The target is the divalent-cation tolerance protein CutA from Rhodocyclales.

Target sequence: MTTQLVLTTAPDTELADRLAHELIANGLAACVKQFAPCQSTYRWQGQIERTTEIPLVIVTDDTRYPELEAWLKAAHPYDLPEILAIPCTGGHPGYLAWASNCTRAPT

Starting nanobody, numbered sequentially along the chain: EVQLVESGGGLVQPGGSLRLSCVGSGRNLSKLATGWYRQAPGQEPEFLARIYTDGSTYYADSVKGRFTISRDLAKSTVYLQMDYLKPEDTAVYYCNAILTDGPGAAWGQGTQVTVSS

Predicted complex (target, then binder):
Amino acid sequence: MTTQLVLTTAPDTELADRLAHELIANGLAACVKQFAPCQSTYRWQGQIERTTEIPLVIVTDDTRYPELEAWLKAAHPYDLPEILAIPCTGGHPGYLAWASNCTRAPT
Amino acid sequence: EVQLVESGGGLVQPGGSLRLSCVGSGRNLSKLATGWYRQAPGQEPEFLARIYTDGSTYYADSVKGRFTISRDLAKSTVYLQMDYLKPEDTAVYYCNAILTDGPGAAWGQGTQVTVSS
């Protein structure tokens, strides 16, 4: 079992708040960090576009990631939401233990 | 690109009703999740309601039962019906549309609603 940081974005504060709340309530995340708005620059249909988004960093367990990804895809209004997982190569043992307990799959 | 224009704001007495409109152009609103926010001076923006592409709706607890979001896809318009208005509903009201085929949201420039005796 490995703690993961999952990166995603929300288009506005309502979705950011709701995703954060629901991920915690469903035990899919130990913590969800909602950052200040950022500017996203990307190419879409031949044009370079810019938009404002709210970055989210989700602390979870790699054993829960498949369910977290499926839940995010279903809850997210984008056709292709950004969902990127980064494994933690280390961390404070007490924090890692706490995060695993928060995301333990129901029996 | 999506452009959104709000209208229907104005001065209304407490207990009155008002209907806001959000007209979209550039993309079909049937493919966007469209919502309403409001912001009073010195306050953070507050989410009010959203209508999703499948027609389902979601409301903030503060306005449940008084506000109704709806849409007319033929007119590319989303509405916010506001009933039983109170002085604390005074704010600038913004619509937004969450893009489904790219990141982010489009925002209108806002319409003022003032609830006063």

All structures and binding effects described here are computed predictions, and none has been measured.

Q: Round 1 applies L99M to the starting design, our first parent. L99, in the binder's CDR3 loop, only grazes the target's Y78. What does methionine do here?

A: Predicted binding is about the same, so the parent stays. M99 brushes the target's P77 and Y78. Both side chains are hydrophobic and barely engaged, which probably leaves little to gain or lose.

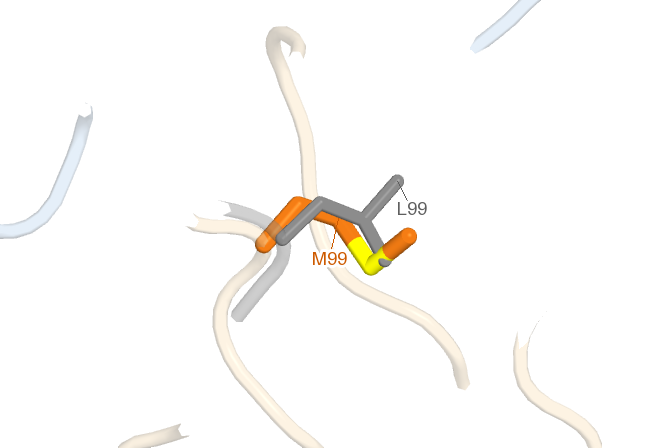
L99M, with no target residue near enough to draw; close-ups show the old side chain in gray, the new one in orange and target residues in blue. In every panel, a dashed line is a polar contact in that particular model; the text goes by what most predictions agree on, which may be fewer bonds.

Q: The binder's T100, also in CDR3, forms a backbone-to-backbone hydrogen bond with the target's D79. How does T100V fare?

A: It comes out far behind in the prediction and is dropped. The variant cannot be placed reliably on the target. Valine is nearly threonine's shape and keeps the same backbone groups, so the known contact doesn't explain the loss. The hydroxyl may help shape the loop.

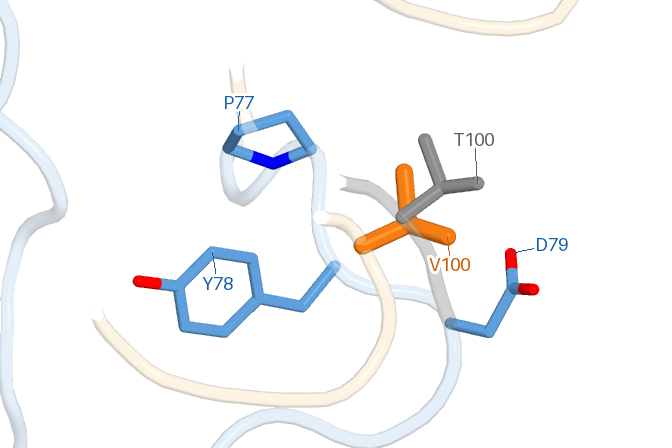
T100V overlaid on the parent's pose, with target residues P77, Y78 and D79.

Q: The backbone of the binder's G104, in CDR3, hydrogen-bonds to the target's Y78. What happens with G104Y?

A: Predicted binding is much weaker, and the parent stays. No convincing bound arrangement emerges. Glycine fits tight spaces and allows unusual backbone angles, and a bulky tyrosine could spoil either advantage.

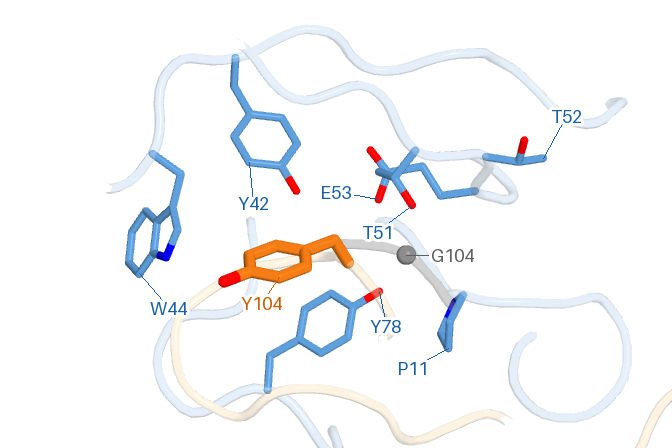
G104Y among target residues including P11, Y42, T51, E53 and Y78.

Q: The binder's CDR3 residue D101 rests against the target's W44 and makes a backbone hydrogen bond to it. What is the effect of D101S?

A: The variant falls far behind in the prediction and is discarded. Its position on the target is uncertain. The shorter serine probably offers W44 less surface, and the lost carboxylate may also have steadied the loop.

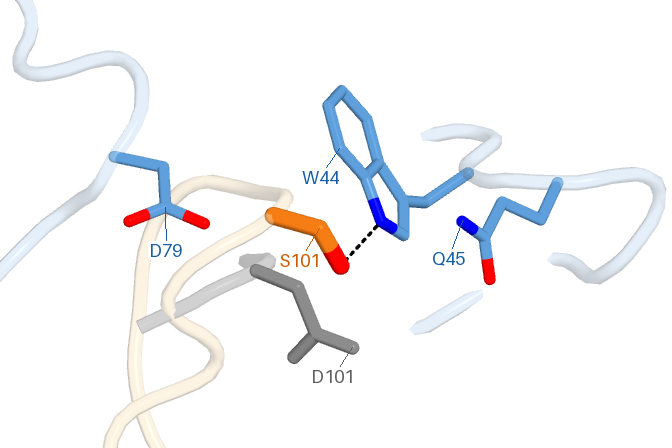
D101S beside target residues W44, Q45 and D79.

Q: Over in CDR2, the binder's Y52 hydrogen-bonds to R18 on a target helix. Where does Y52S land?

A: Behind the parent in the prediction, so it is not kept. The model settles on no dependable pose. Serine retains a hydroxyl but gives up the ring, and is probably too small to reach the helix.

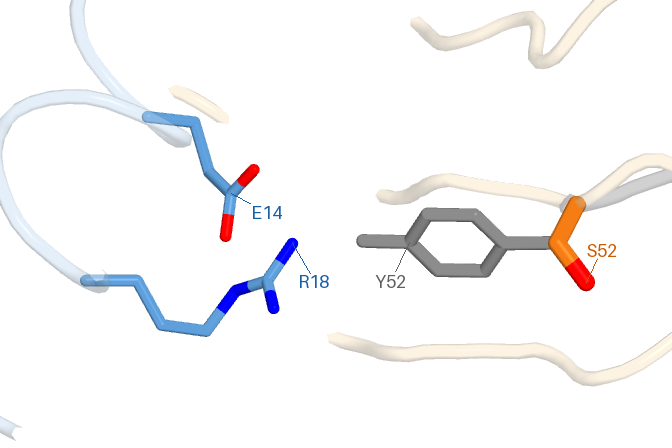
Y52S overlaid on the parent's pose, with target residues E14 and R18.

Q: The binder's R50, in CDR2, forms salt bridges with the target's D12 and E14 while sitting near the like-charged R18. What does R50D do?

A: It makes predicted binding much weaker and is rejected. The resulting complex is too uncertain to read. Facing acidic D12 and E14 with another acid likely turns attraction into repulsion, outweighing any relief near R18.

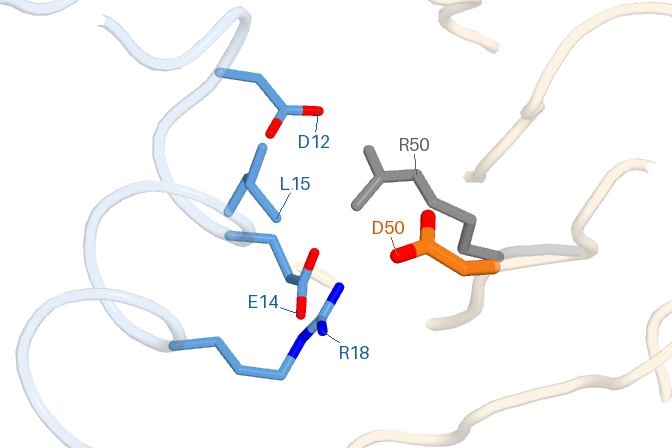
R50D overlaid on the parent's pose, with target residues D12, E14, L15 and R18.

Q: The ring of the binder's Y58, in CDR2, lies against the target's E14 and R18. How does Y58V compare?

A: The prediction puts it roughly level, and the parent stays. V58 makes only light contact with the same residues, which suggests that the ring's packing contributes little.

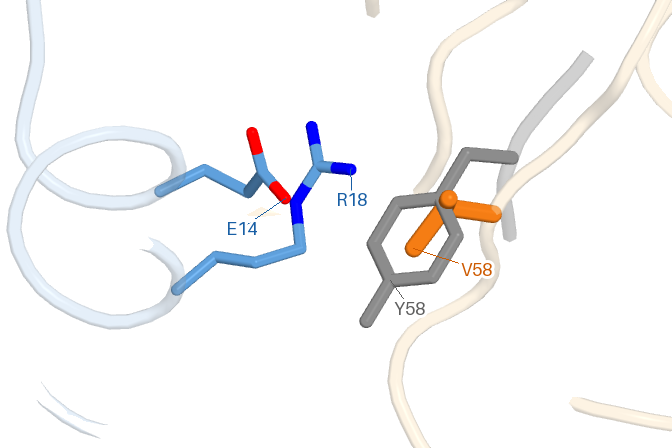
Y58V next to target residues E14 and R18.

Q: And Y58I, which replaces that same ring against the target's E14 and R18 with isoleucine?

A: Predicted binding is again essentially unchanged, so tyrosine remains. I58 packs against E14 but no longer against R18. The position seems to accept uncharged side chains of quite different sizes.

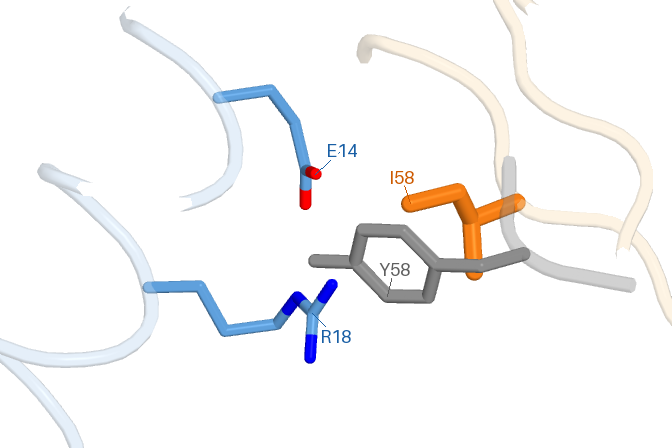
Y58I next to target residues E14 and R18.

Q: At the base of CDR3, the binder's N96 hydrogen-bonds to the target's D12. What follows from N96D?

A: Predicted binding is far weaker, and the mutation is dropped. No trustworthy pose is found. Asparagine's amide can donate a hydrogen bond to D12, whereas aspartate normally cannot and brings a like charge. That probably matters more than their similar shapes.

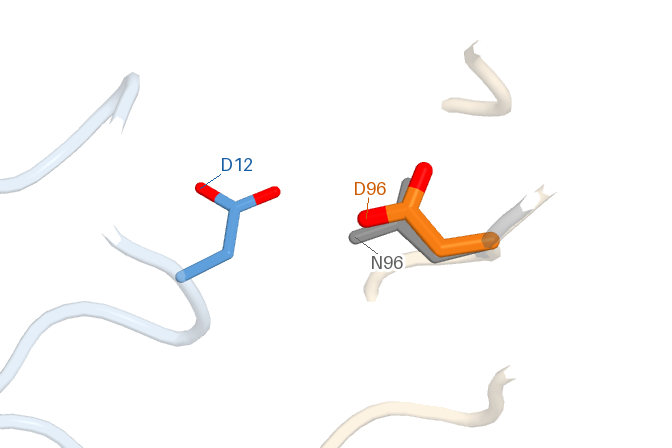
N96D overlaid on the parent's pose, with target residue D12.

Q: Back in CDR2, the binder's Y52 still has its hydrogen bond to the target's R18. How does Y52W fare?

A: It comes out ahead in the prediction and becomes the parent. W52 gives up the hydrogen bond and lightly touches the target's L15 and R18. Elsewhere, the binder's I98 now packs against L15, and its P103 gains a backbone hydrogen bond to the target's T51.

Taken with the serine result, this suggests that a large ring matters more here than a hydroxyl. W52's own contacts are light, so some of the benefit may come from how the rest of the binder settles.

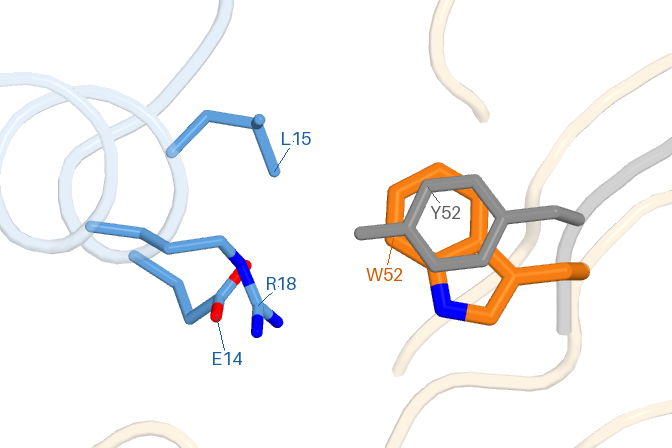
Y52W with target residues E14, L15 and R18.

Q: In the new parent, the binder's L99 still just skims the target's Y78. What does L99M do in this setting?

A: Predicted binding holds about steady, and leucine stays. M99 again brushes the target's P77 and Y78. The backbone hydrogen bond from the binder's P103 to the target's T51 disappears at no evident cost, so it was probably not central to the previous gain.

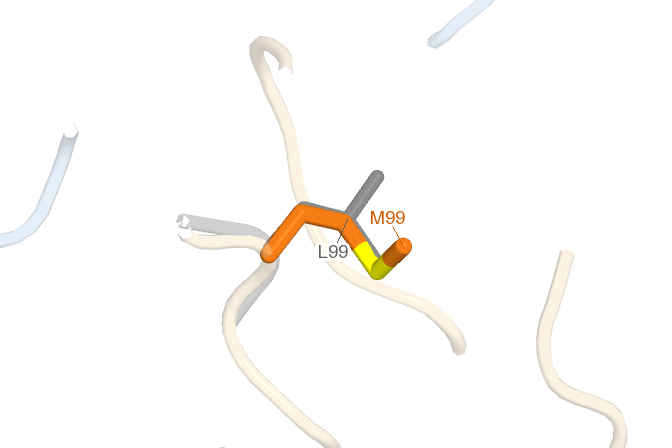
L99M, with no target residue close enough to be shown.

Q: The binder's G102, in CDR3, makes glancing contact with the target's Y42 and Y78. What happens with G102R?

A: Predicted binding is stronger, and the parent now carries Y52W+G102R. R102 lies against the target's W44 and forms a salt bridge with its E49, while the binder's P103 loses its hydrogen bond to the target's T51. Arginine probably suits this spot because its long, flat-ended side chain can cover an aromatic ring and deliver a positive charge to the nearby acid.

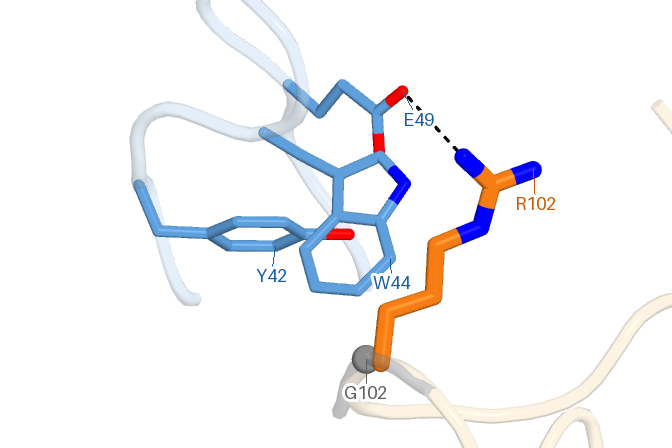
G102R with target residues Y42, W44 and E49.

Q: The binder's I98, in CDR3, nestles against the target's P11, L15 and P77. How does I98Y turn out?

A: Far behind in the prediction, so it is set aside. Y98 packs against the target's P11, D12 and P77 and hydrogen-bonds to D12 and E14. But the binder's framework residue Y37 loses its packing on D12 and its hydrogen bonds to the target's T13. The larger, polar side chain seems to intrude on an existing network, gaining contacts at a neighbour's expense.

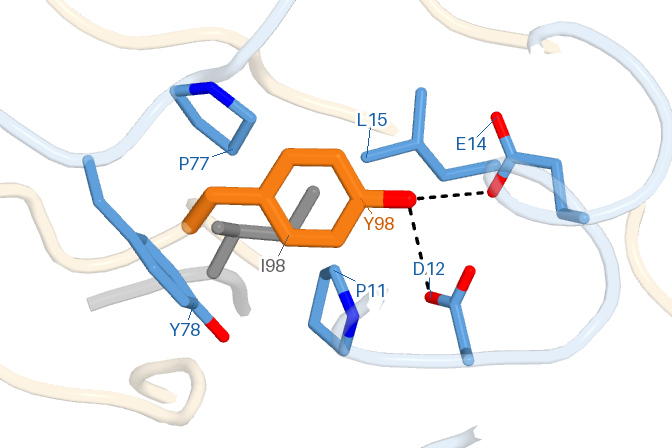
I98Y among target residues P11, D12, E14, L15, P77 and Y78.

Q: The binder's Y58 sits against the target's acidic E14 and basic R18. What does Y58E do between them?

A: Predicted binding is weaker, and the parent is unchanged. E58 forms a salt bridge with R18 but also lies close to E14. Since valine and isoleucine were tolerated in an earlier parent, repulsion from E14 is a likelier culprit than the missing ring.

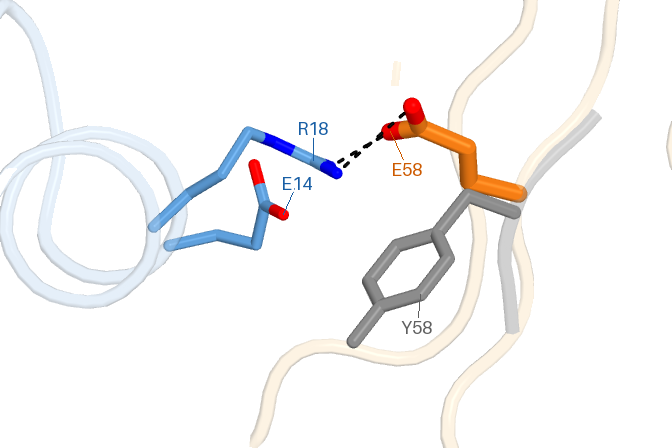
Y58E with target residues E14 and R18.

Q: The binder's P103, in CDR3, is tucked against the target's Y42, E53 and Y78. What is the result of P103L?

A: The prediction places it far behind, and proline stays. The variant has no well-defined position on the target. Proline is compact and restrains the backbone, so leucine may both loosen the loop and crowd the aromatic rings.

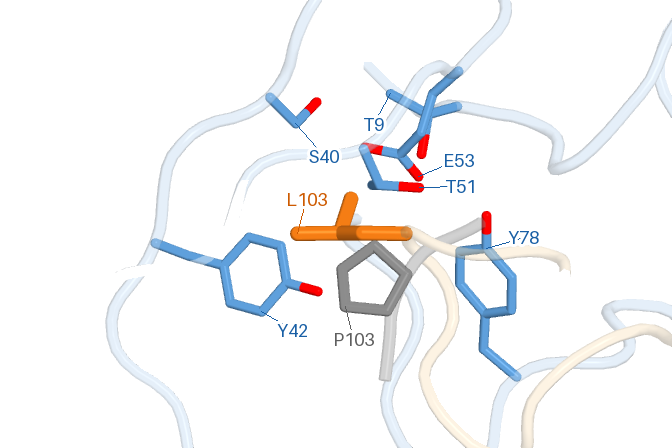
P103L overlaid on the parent's pose, with target residues including Y42, T51, E53 and Y78.

Q: The binder's I98 meets the target's P11, L15 and P77, with D12 and E14 nearby. How does I98R compare?

A: Predicted binding is much weaker, so arginine is rejected. The model offers no credible placement. Despite the nearby acids, the immediate contacts are nonpolar, and a long, charged side chain probably fits them poorly.

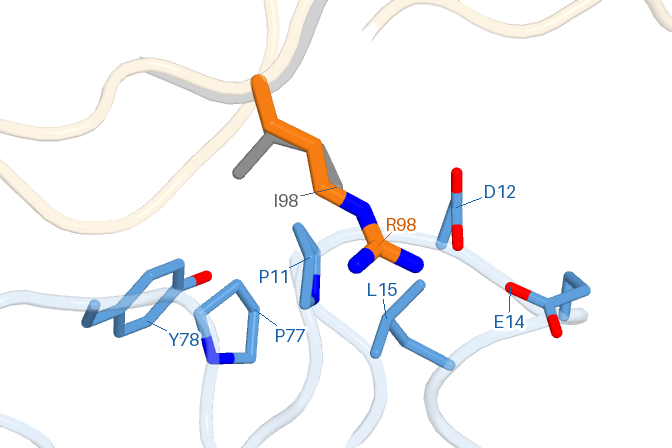
I98R overlaid on the parent's pose, with target residues including P11, D12, E14, L15 and P77.

Q: What about I98L, which puts leucine where isoleucine touches the target's P11, L15 and P77?

A: It comes out ahead in the prediction and joins Y52W+G102R in the parent. L98 packs against P11 and P77 but no longer L15, so the contacts alone don't explain the gain. Unlike tyrosine or arginine, leucine preserves the size and nonpolar character, and its different branching may simply fit more comfortably.

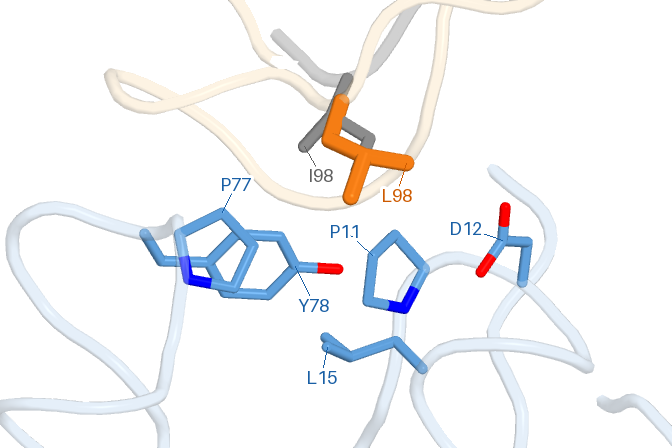
I98L with target residues P11, D12, L15, P77 and Y78.

Q: The binder's A105, in CDR3, comes only lightly into contact with the target's P11 and T51. What does A105F do?

A: Predicted binding is far weaker, and the parent stays. The bound structure cannot be modelled with confidence. Alanine's light contact need not mean spare room, and a phenyl ring may collide with the target or bend the loop.

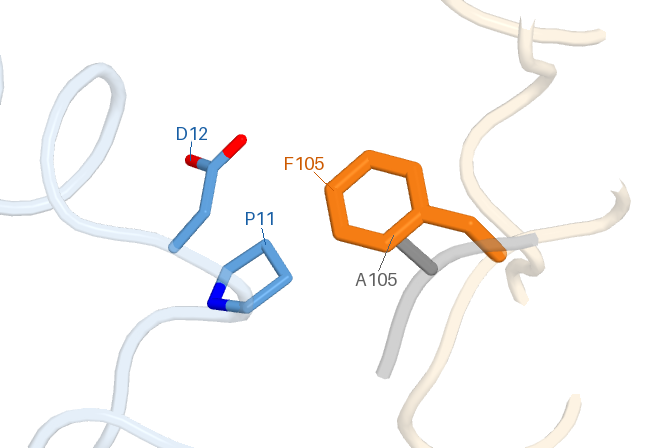
A105F near target residues P11 and D12.

The best design overall carries Y52W+I98L+G102R. It comes out far ahead of the start in the prediction, with a confidently modelled interface in which the binder's W52 now packs against the target's L15.

Final sequence: EVQLVESGGGLVQPGGSLRLSCVGSGRNLSKLATGWYRQAPGQEPEFLARIWTDGSTYYADSVKGRFTISRDLAKSTVYLQMDYLKPEDTAVYYCNALLTDRPGAAWGQGTQVTVSS

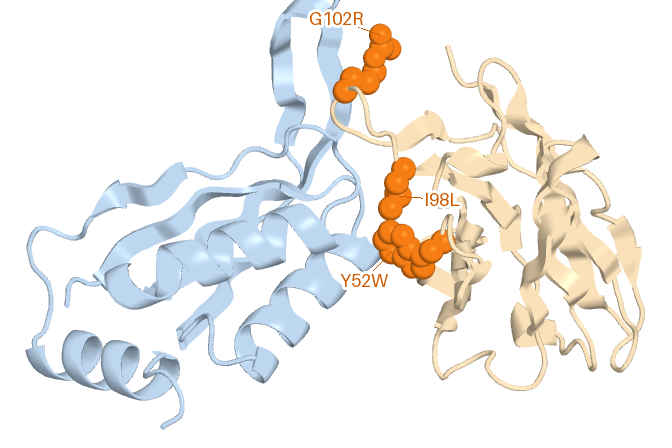
The whole final complex, with the target pale blue, the binder pale orange and the side chains that differ from the start as orange spheres.

So what does this target want from a binder? Around its acidic D12 and E14, the predictions favor positive charge and hydrogen-bond donors, supplied by the binder's R50 and N96. The framework joins in, with Y37 hydrogen-bonding to the target's D12, T13 and E14 backbone, and F47 resting on E14, though neither binder residue was mutated. Acids are best avoided at binder positions 50, 96 and 58.

The target's L15 pairs best with a large aromatic at binder position 52. Its P11 and P77 favor a medium-sized aliphatic at 98, with leucine preferred and tyrosine or arginine strongly disfavored. Its W44 and E49 suit an arginine at 102.

Elsewhere in CDR3, the predictions favor keeping T100 and G104 for their backbone hydrogen bonds to the target's D79 and Y78, D101 against its W44, and P103 against its Y42, E53 and Y78. Binder positions 58 and 99 tolerate the hydrophobic swaps tried, while 104 and 105 should stay small and free of bulky rings.